# Side-chain changes in a minibinder for ribosomal protein uL29m

The target is uL29m, a protein of the large mitochondrial ribosomal subunit, from rosid plants. Its binding site is mostly helical, with adjoining loops, and mixes hydrophobic side chains with many basic ones.

Target sequence, possibly a single domain: MISISYEKNMLMTQRQMLNAQNLRFPNPERLPKVRKSMCRIKHVLTERAIEEPDSRRSAEMKRMINAL

Starting binder, 94 residues: MSDDKKSKKELKKELIELIKEILSILKKALKAAKKSGDSYLAKPIDMLRKDIKEILKDVKNLSPESLKEILKFFKKVKQFVKIMLKVLKKEASH

Structure prediction before any mutation:
């Protein structure tokens, strides 16, 4: 019982910190959604760089993606 | 001469202009991805574009402190989308 209440309280604190970062906007999900979409784009580009058969071109793609 | 002393009006104008630049780049990137039939990139690019358009609606109600932090965030987003567009154009140009 006490362990469950402590974990719930810890999760609320972490959530409150994330919500404080998003209190700059009426909708608290705005910045997290932008970050997720950028991450998905980076993942797709990274997969392509890994699958590129020309090692020189693969290295060039990885260098550009690392600037992301 | 510190940018930290900019008025709320100047910060809001700078942020709106920055967001509009980002949306322009995303529109070009989305067109390029759709033209090449690249659904794996077109979908998250369109989602990013839509999410940023919604943020533009909220900018008018932001405090000066919030404007400074959001401006820093969107400067990083601009660099991201500029590099993304360069990668897409390189893939298309050969």
């Amino acid at each position: 019982m006490i362990s469950i209440s402590y974990e719930k309280n810890m999760l609320m604190t972490q959530r409150q910190m994330l919500n404080a970062q998003n209190l700059r906007f009426p909708n608290p999900e705005r910045l997290p959604k932008v970050r997720k979409s950028m991450c998905r784009i980076k993942h797709v580009l990274t997969e392509r760089a890994i699958e590129e058969p020309d090692s020189r071109r693969s290295a060039e793609m990885k260098r550009m993606i690392n600037a992301l | 001469m510190s940018d930290d002393k900019k008025s709320k009006k100047e910060l809001k104008k700078e942020l709106i202009e920055l967001i509009k630049e980002i949306l322009s780049i995303l529109k070009k990137a989305l067109k390029a991805a759709k033209k090449s039939g690249d659904s794996y990139l077109a979908k998250p690019i369109d989602m990013l574009r839509k999410d940023i358009k919604e943020i533009l609606k909220d900018v008018k109600n932001l405090s000066p402190e919030s404007l400074k932090e959001i401006l820093k965030f969107f400067k990083k987003v601009k660099q991201f989308v500029k590099i993304m567009l360069k990668v897409l154009k390189k893939e298309a140009s050969h």

The binder's second and third helices lie along a nonpolar strip of the target that includes Phe25, Val34, Met38, Ile41 and Met64, bordered by Arg30, Arg48 and Glu60. All structures and changes in binding described here are computed, not measured. Each candidate is made from and compared with the working design, the best so far, which is initially the starting binder.

## 1. Position 84

Mutating methionine 84 to tyrosine has a neutral predicted effect. On the third helix, the ring keeps methionine's contact with target Ile41 and also reaches Leu45, while binder Leu41 loses target Ile41. The packing seems redistributed, and methionine stays.

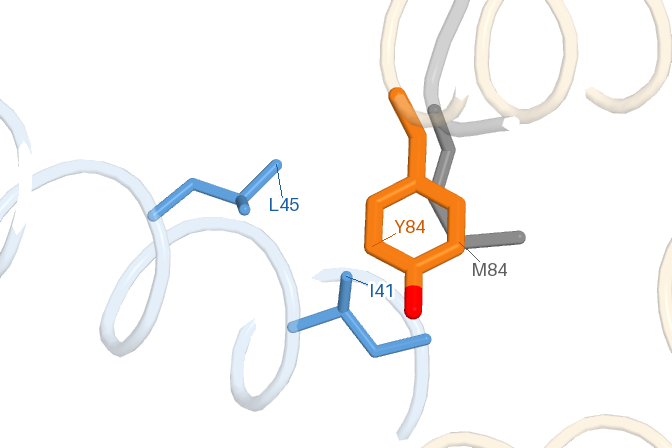
Methionine 84 (old side chain, gray) to tyrosine (new, orange), with target Ile41 and Leu45 (blue). Here and below, any dashes link polar atoms that lie close in one sampled model; the text goes by what most predictions agree on, which may be fewer bonds.

## 2. Position 48

With leucine 48 changed to valine, the modelled interface is about as good as before. Leucine, on the second helix, covers target Val34, Ser37 and Met38; the shorter valine reaches only Ser37. New contacts elsewhere may offset the loss, but the mutation is not retained.

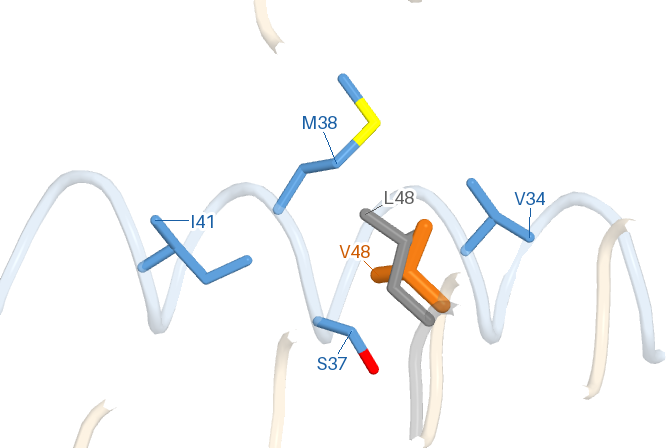
Leucine 48 to valine, with target Val34, Ser37, Met38 and Ile41.

## 3. Positions 62 and 70

Changing leucine 62 to methionine and isoleucine 70 to asparagine makes little predicted difference. The binder's loop residue 62 moves from target Arg24 and Phe25 to Pro26. On the third helix, polar Asn70 gives up those same partners and only grazes target Leu31. The contacts do not explain this tolerance, and neither mutation is kept.

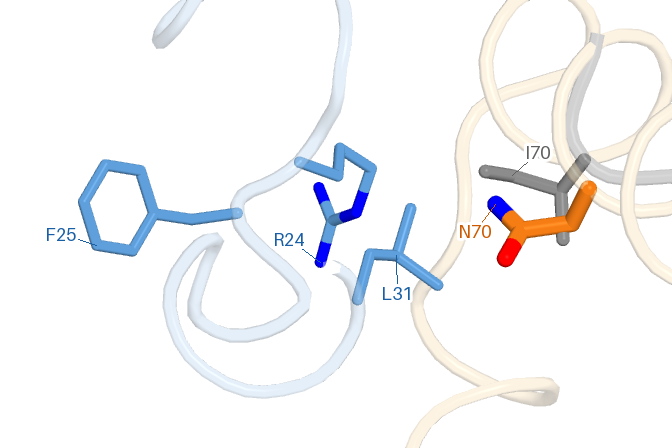
Isoleucine 70 to asparagine, with target Arg24, Phe25 and Leu31.

## 4. Positions 44 and 58

This candidate changes proline 44 to phenylalanine and aspartate 58 to valine, and the predicted effect is neutral. Both lie on the second helix. The ring trades target Ile41 for Arg40 and Val44, while valine loses aspartate's salt bridge to target Arg30 and its packing against Phe25 and Pro26. Gains and losses may cancel; the working design stands.

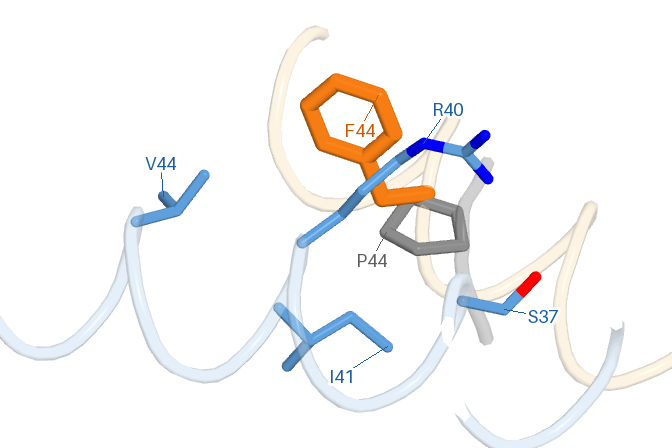
Proline 44 to phenylalanine, with target Ser37, Arg40, Ile41 and Val44.

## 5. Position 66

Serine 66 to valine leaves the modelled interface essentially level. The serine, early in the third helix, only brushes target Arg24, and valine finds no stable partner. Its nonpolar surface apparently goes unused, and serine remains.

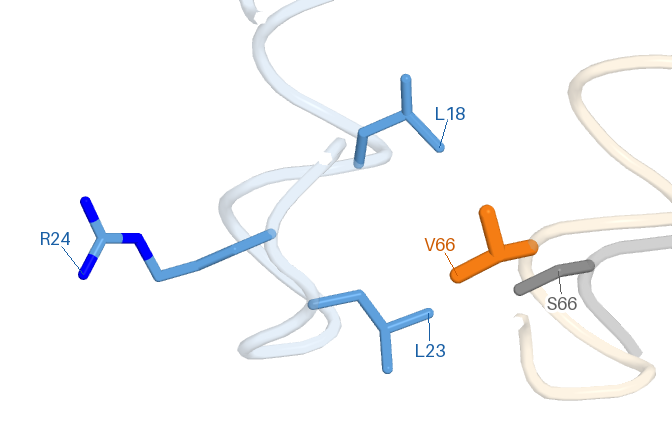
Serine 66 to valine, with target Leu18, Leu23 and Arg24.

## 6. Position 73

The predicted effect of phenylalanine 73 to glutamine is negligible. The third helix loses a ring resting on target Leu31, Val34 and Arg35, but gains a hydrogen bond to Arg35. That bond may compensate, although the mutation is not adopted.

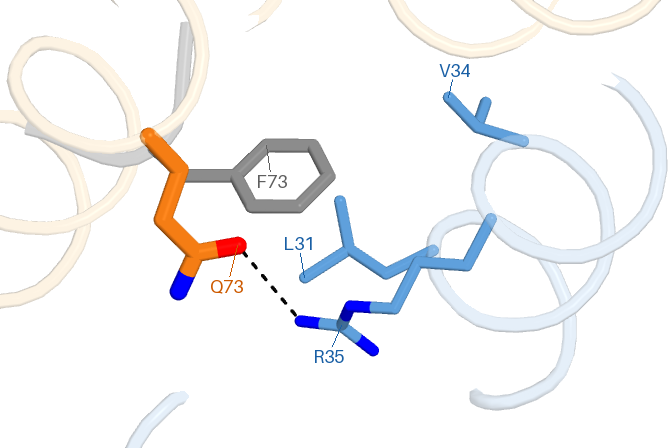
Phenylalanine 73 to glutamine, with target Leu31, Val34 and Arg35.

## 7. Position 84

When methionine 84 becomes glutamate, the modelled interface neither improves nor deteriorates. Like tyrosine, glutamate touches target Ile41 and Leu45, presumably through its carbon chain. The position appears permissive, and methionine again stays.

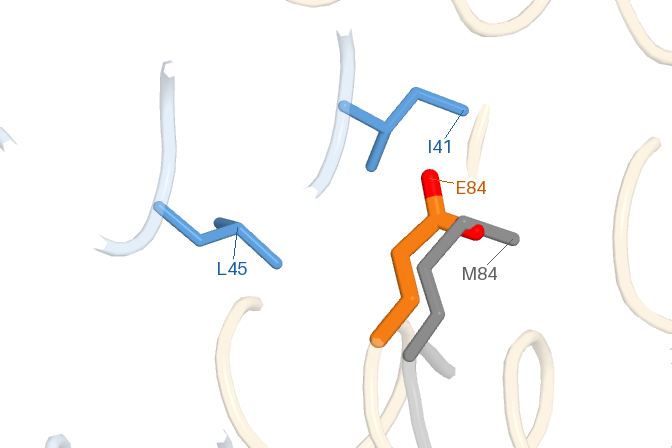
Methionine 84 to glutamate, with target Ile41 and Leu45.

## 8. Positions 48 and 58

With leucine 48 to tyrosine and aspartate 58 to glutamate, the modelled interface deteriorates. Tyrosine keeps leucine's partners and adds target Ile41, and glutamate preserves the salt bridge to target Arg30. However, binder Pro44 loses target Ile41, and binder Ile70 loses target Leu31. Poorer fit is possible, but the contacts give no clear cause and neither mutation can be singled out. Both are discarded.

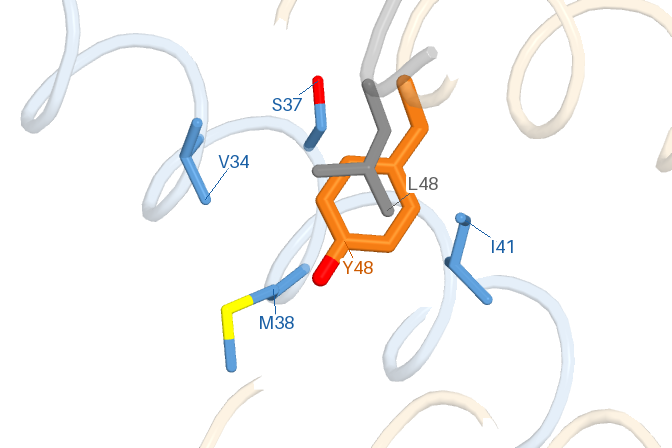
Leucine 48 to tyrosine, with target Val34, Ser37, Met38 and Ile41.

## 9. Positions 38 and 48

Aspartate 38 to tyrosine, together with leucine 48 to phenylalanine, has no clear predicted effect. In a binder loop, Tyr38 replaces a salt bridge to target Arg48 with packing against Leu45 and Arg48. Binder Phe48 reaches the same residues as tyrosine did, with similar losses elsewhere, so bulk alone probably does not explain the previous result. Neither is carried forward.

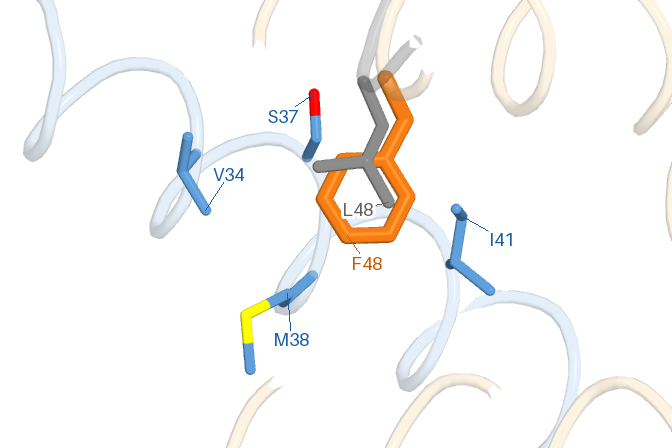
Leucine 48 to phenylalanine, with target Val34, Ser37, Met38 and Ile41.

## 10. Position 47

The modelled interface holds steady on changing methionine 47 to tryptophan. This second-helix methionine skims target Ser37 and Arg40, and tryptophan skims only Ser37. The large ring seems too peripheral to help and is not kept.

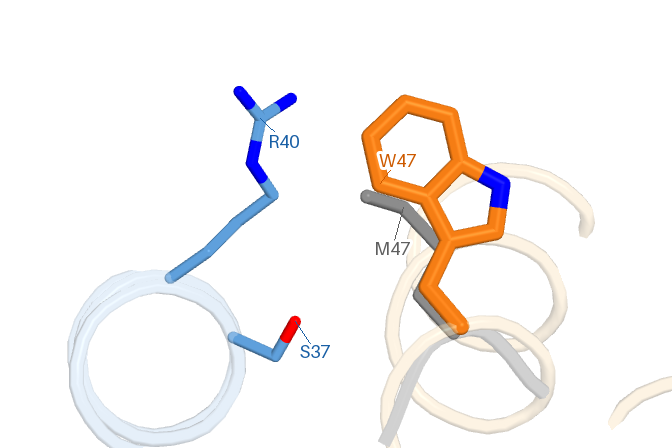
Methionine 47 to tryptophan, with target Ser37 and Arg40.

## 11. Position 77

For valine 77 to alanine, the predicted effect is neutral. Both side chains reach target Met38 from the third helix, suggesting that a methyl group suffices here. Valine stays in the working design.

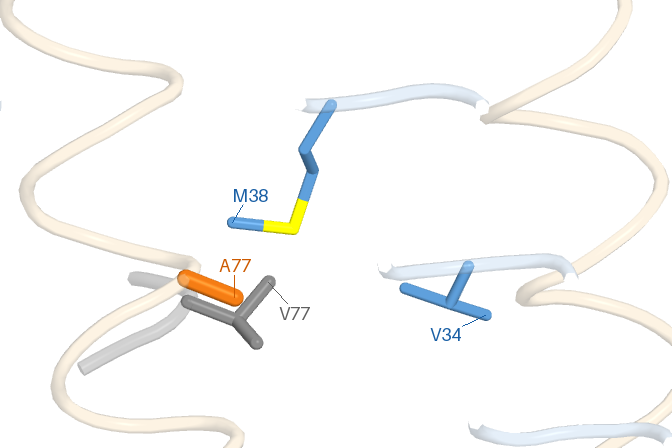
Valine 77 to alanine, with target Val34 and Met38.

## 12. Positions 61 and 90

Asparagine 61 to glutamate and lysine 90 to phenylalanine together have a positive predicted effect. Binder residue 61, ending the second helix, has no stable target contact before or after. Late in the third helix, Lys90 forms a salt bridge with target Glu60 and lies against Met64. Phenylalanine gives up that bridge but nestles among target Arg57, Glu60, Met61 and Met64, with a backbone hydrogen bond to Arg57.

Methionines pack well around aromatic rings, so this broader contact is the likelier cause, though the mutations are not tested separately. Both enter the working design.

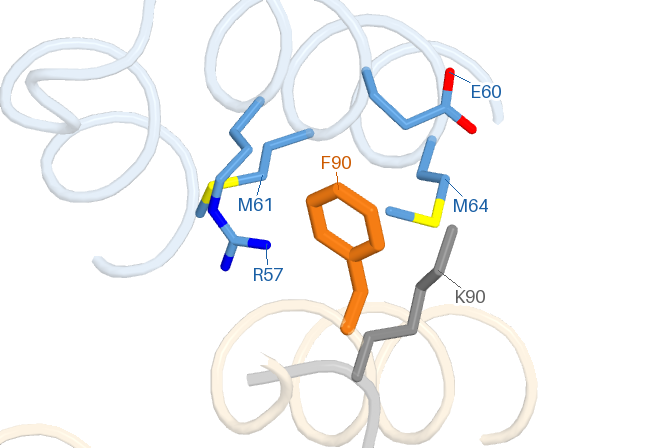
Lysine 90 to phenylalanine, with target Arg57, Glu60, Met61 and Met64.

## 13. Position 91

On mutation of glutamate 91 to methionine, the modelled interface improves. Next to binder Phe90, the glutamate makes a salt bridge to target Arg48 and a backbone hydrogen bond to Arg57, and touches Met61. Methionine loses both polar interactions and packs against target Arg48 and Met61. A flexible nonpolar chain probably suits this spot better than a charge that is costly to shield from water. Met91 joins the working design.

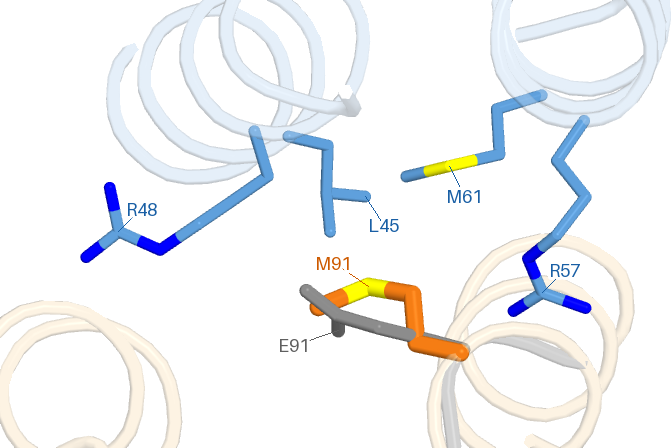
Glutamate 91 to methionine, with target Leu45, Arg48, Arg57 and Met61.

## 14. Position 70

Isoleucine 70 to asparagine, on its own, produces no appreciable predicted change. Isoleucine now rests on target Leu23 and Phe25, and asparagine retains only Phe25. The lost contact appears dispensable, but isoleucine is kept.

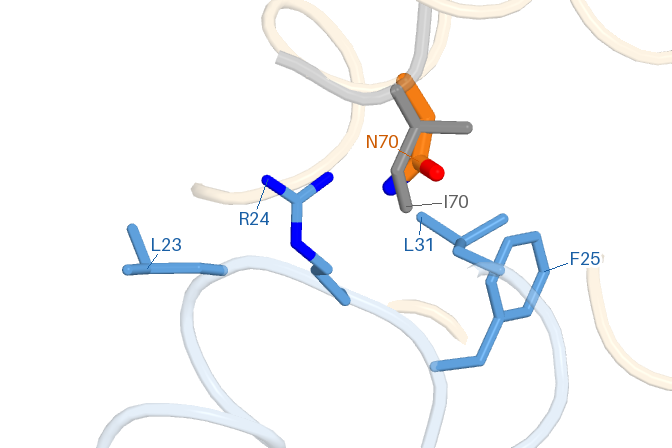
Isoleucine 70 to asparagine, with target Leu23, Arg24, Phe25 and Leu31.

## 15. Positions 47 and 94

With methionine 47 to glutamine and histidine 94 to glutamine, the modelled interface is comparable. Binder residue 47 still only grazes target Ser37, and the terminal residue 94 only grazes target Arg57. Such marginal positions probably contribute little, and neither mutation is adopted.

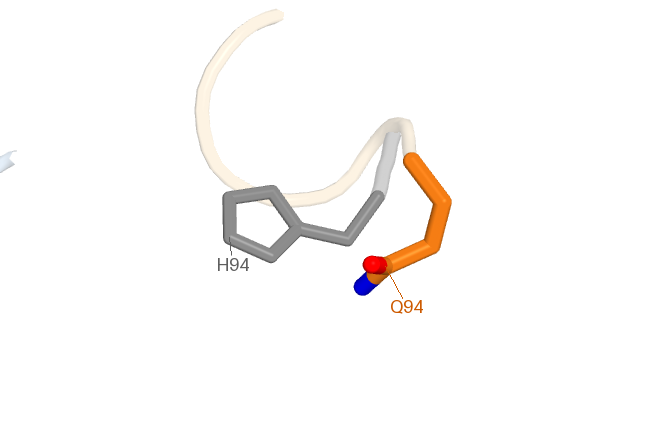
Histidine 94 to glutamine, with the old binder laid onto the new pose and no target residue close enough to draw.

## 16. Positions 44 and 86

The predicted effect is neutral for proline 44 to phenylalanine combined with lysine 86 to valine. The ring keeps target Arg40 and again exchanges Ile41 for Val44. On the third helix, the short valine largely loses lysine's contact with target Met64, while binder Val87 gains target Ile65. These shifts may balance, and the working design is unchanged.

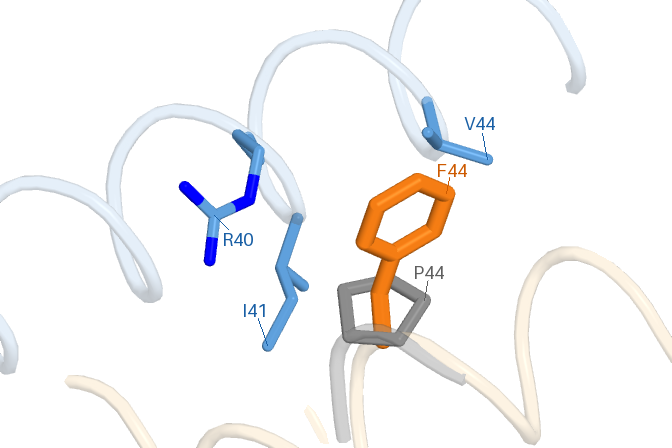
Proline 44 to phenylalanine, with target Arg40, Ile41 and Val44.

## 17. Position 44

Proline 44 to alanine leaves the modelled interface much as it is. Alanine keeps target Arg40 but loses Ile41. Although it generally suits helices better than proline, it brings no evident benefit and is not retained.

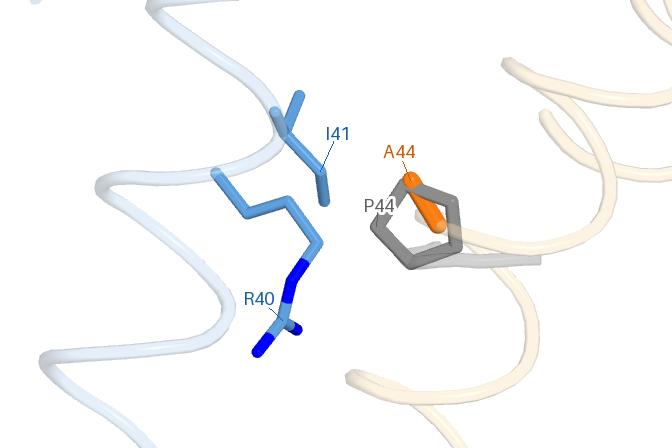
Proline 44 to alanine, with target Arg40 and Ile41.

## 18. Positions 63 and 70

Serine 63 to tryptophan, paired with isoleucine 70 to asparagine, is neutral in its predicted effect. The binder's loop serine is barely in reach of target Asn22, whereas tryptophan lies against Arg24. Binder Asn70 again keeps target Phe25 and loses Leu23. Since asparagine alone is neutral, the ring probably adds little, and neither is kept.

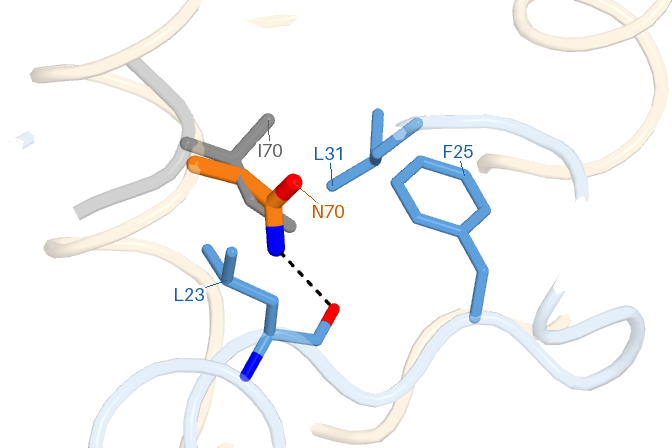
Isoleucine 70 to asparagine, with target Leu23, Phe25 and Leu31.

## What the target asks of a binder

The best design is candidate 13, carrying Glu61, Phe90 and Met91. Its interface is confidently modelled and is predicted to be far better than the starting one.

Final sequence: MSDDKKSKKELKKELIELIKEILSILKKALKAAKKSGDSYLAKPIDMLRKDIKEILKDVKELSPESLKEILKFFKKVKQFVKIMLKVLKFMASH

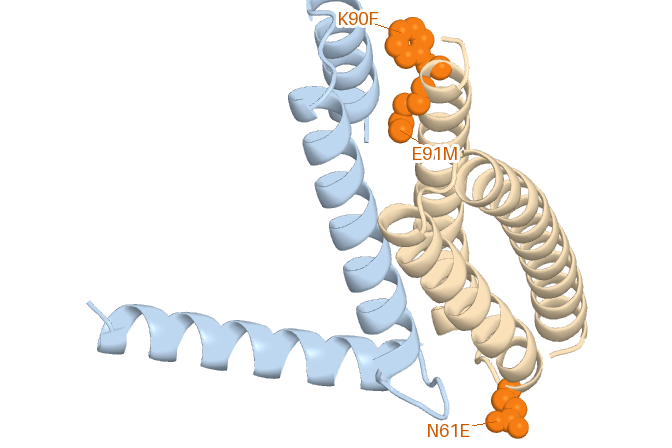
The final complex, with the target pale blue, the binder pale orange and the side chains that differ from the start as orange spheres.

The predictions favor nonpolar packing at the end of the binder's third helix: an aromatic ring at 90 against target Met61 and Met64, and a flexible hydrophobic chain at 91 against target Arg48 and Met61. The evidence is cleanest at 91, since Phe90 arrives with Glu61, which touches target Pro26 in the final model.

Nonpolar binder residues also carry the middle of the interface, with Leu48, Phe73, Val77 and Phe80 covering target Val34, Met38 and Ile41 between them. At the margins, binder Glu54 and Asp58 pair with target Arg30, and binder Asp38 with target Arg48. Several of these positions tolerate replacement, as do 44, 70 and 84, so a contact need not be essential.

The predictions offer no reward for extra bulk at binder positions 47 or 63. They argue against combining Tyr48 with Glu58, and against preserving a salt bridge at 91 at the expense of hydrophobic packing.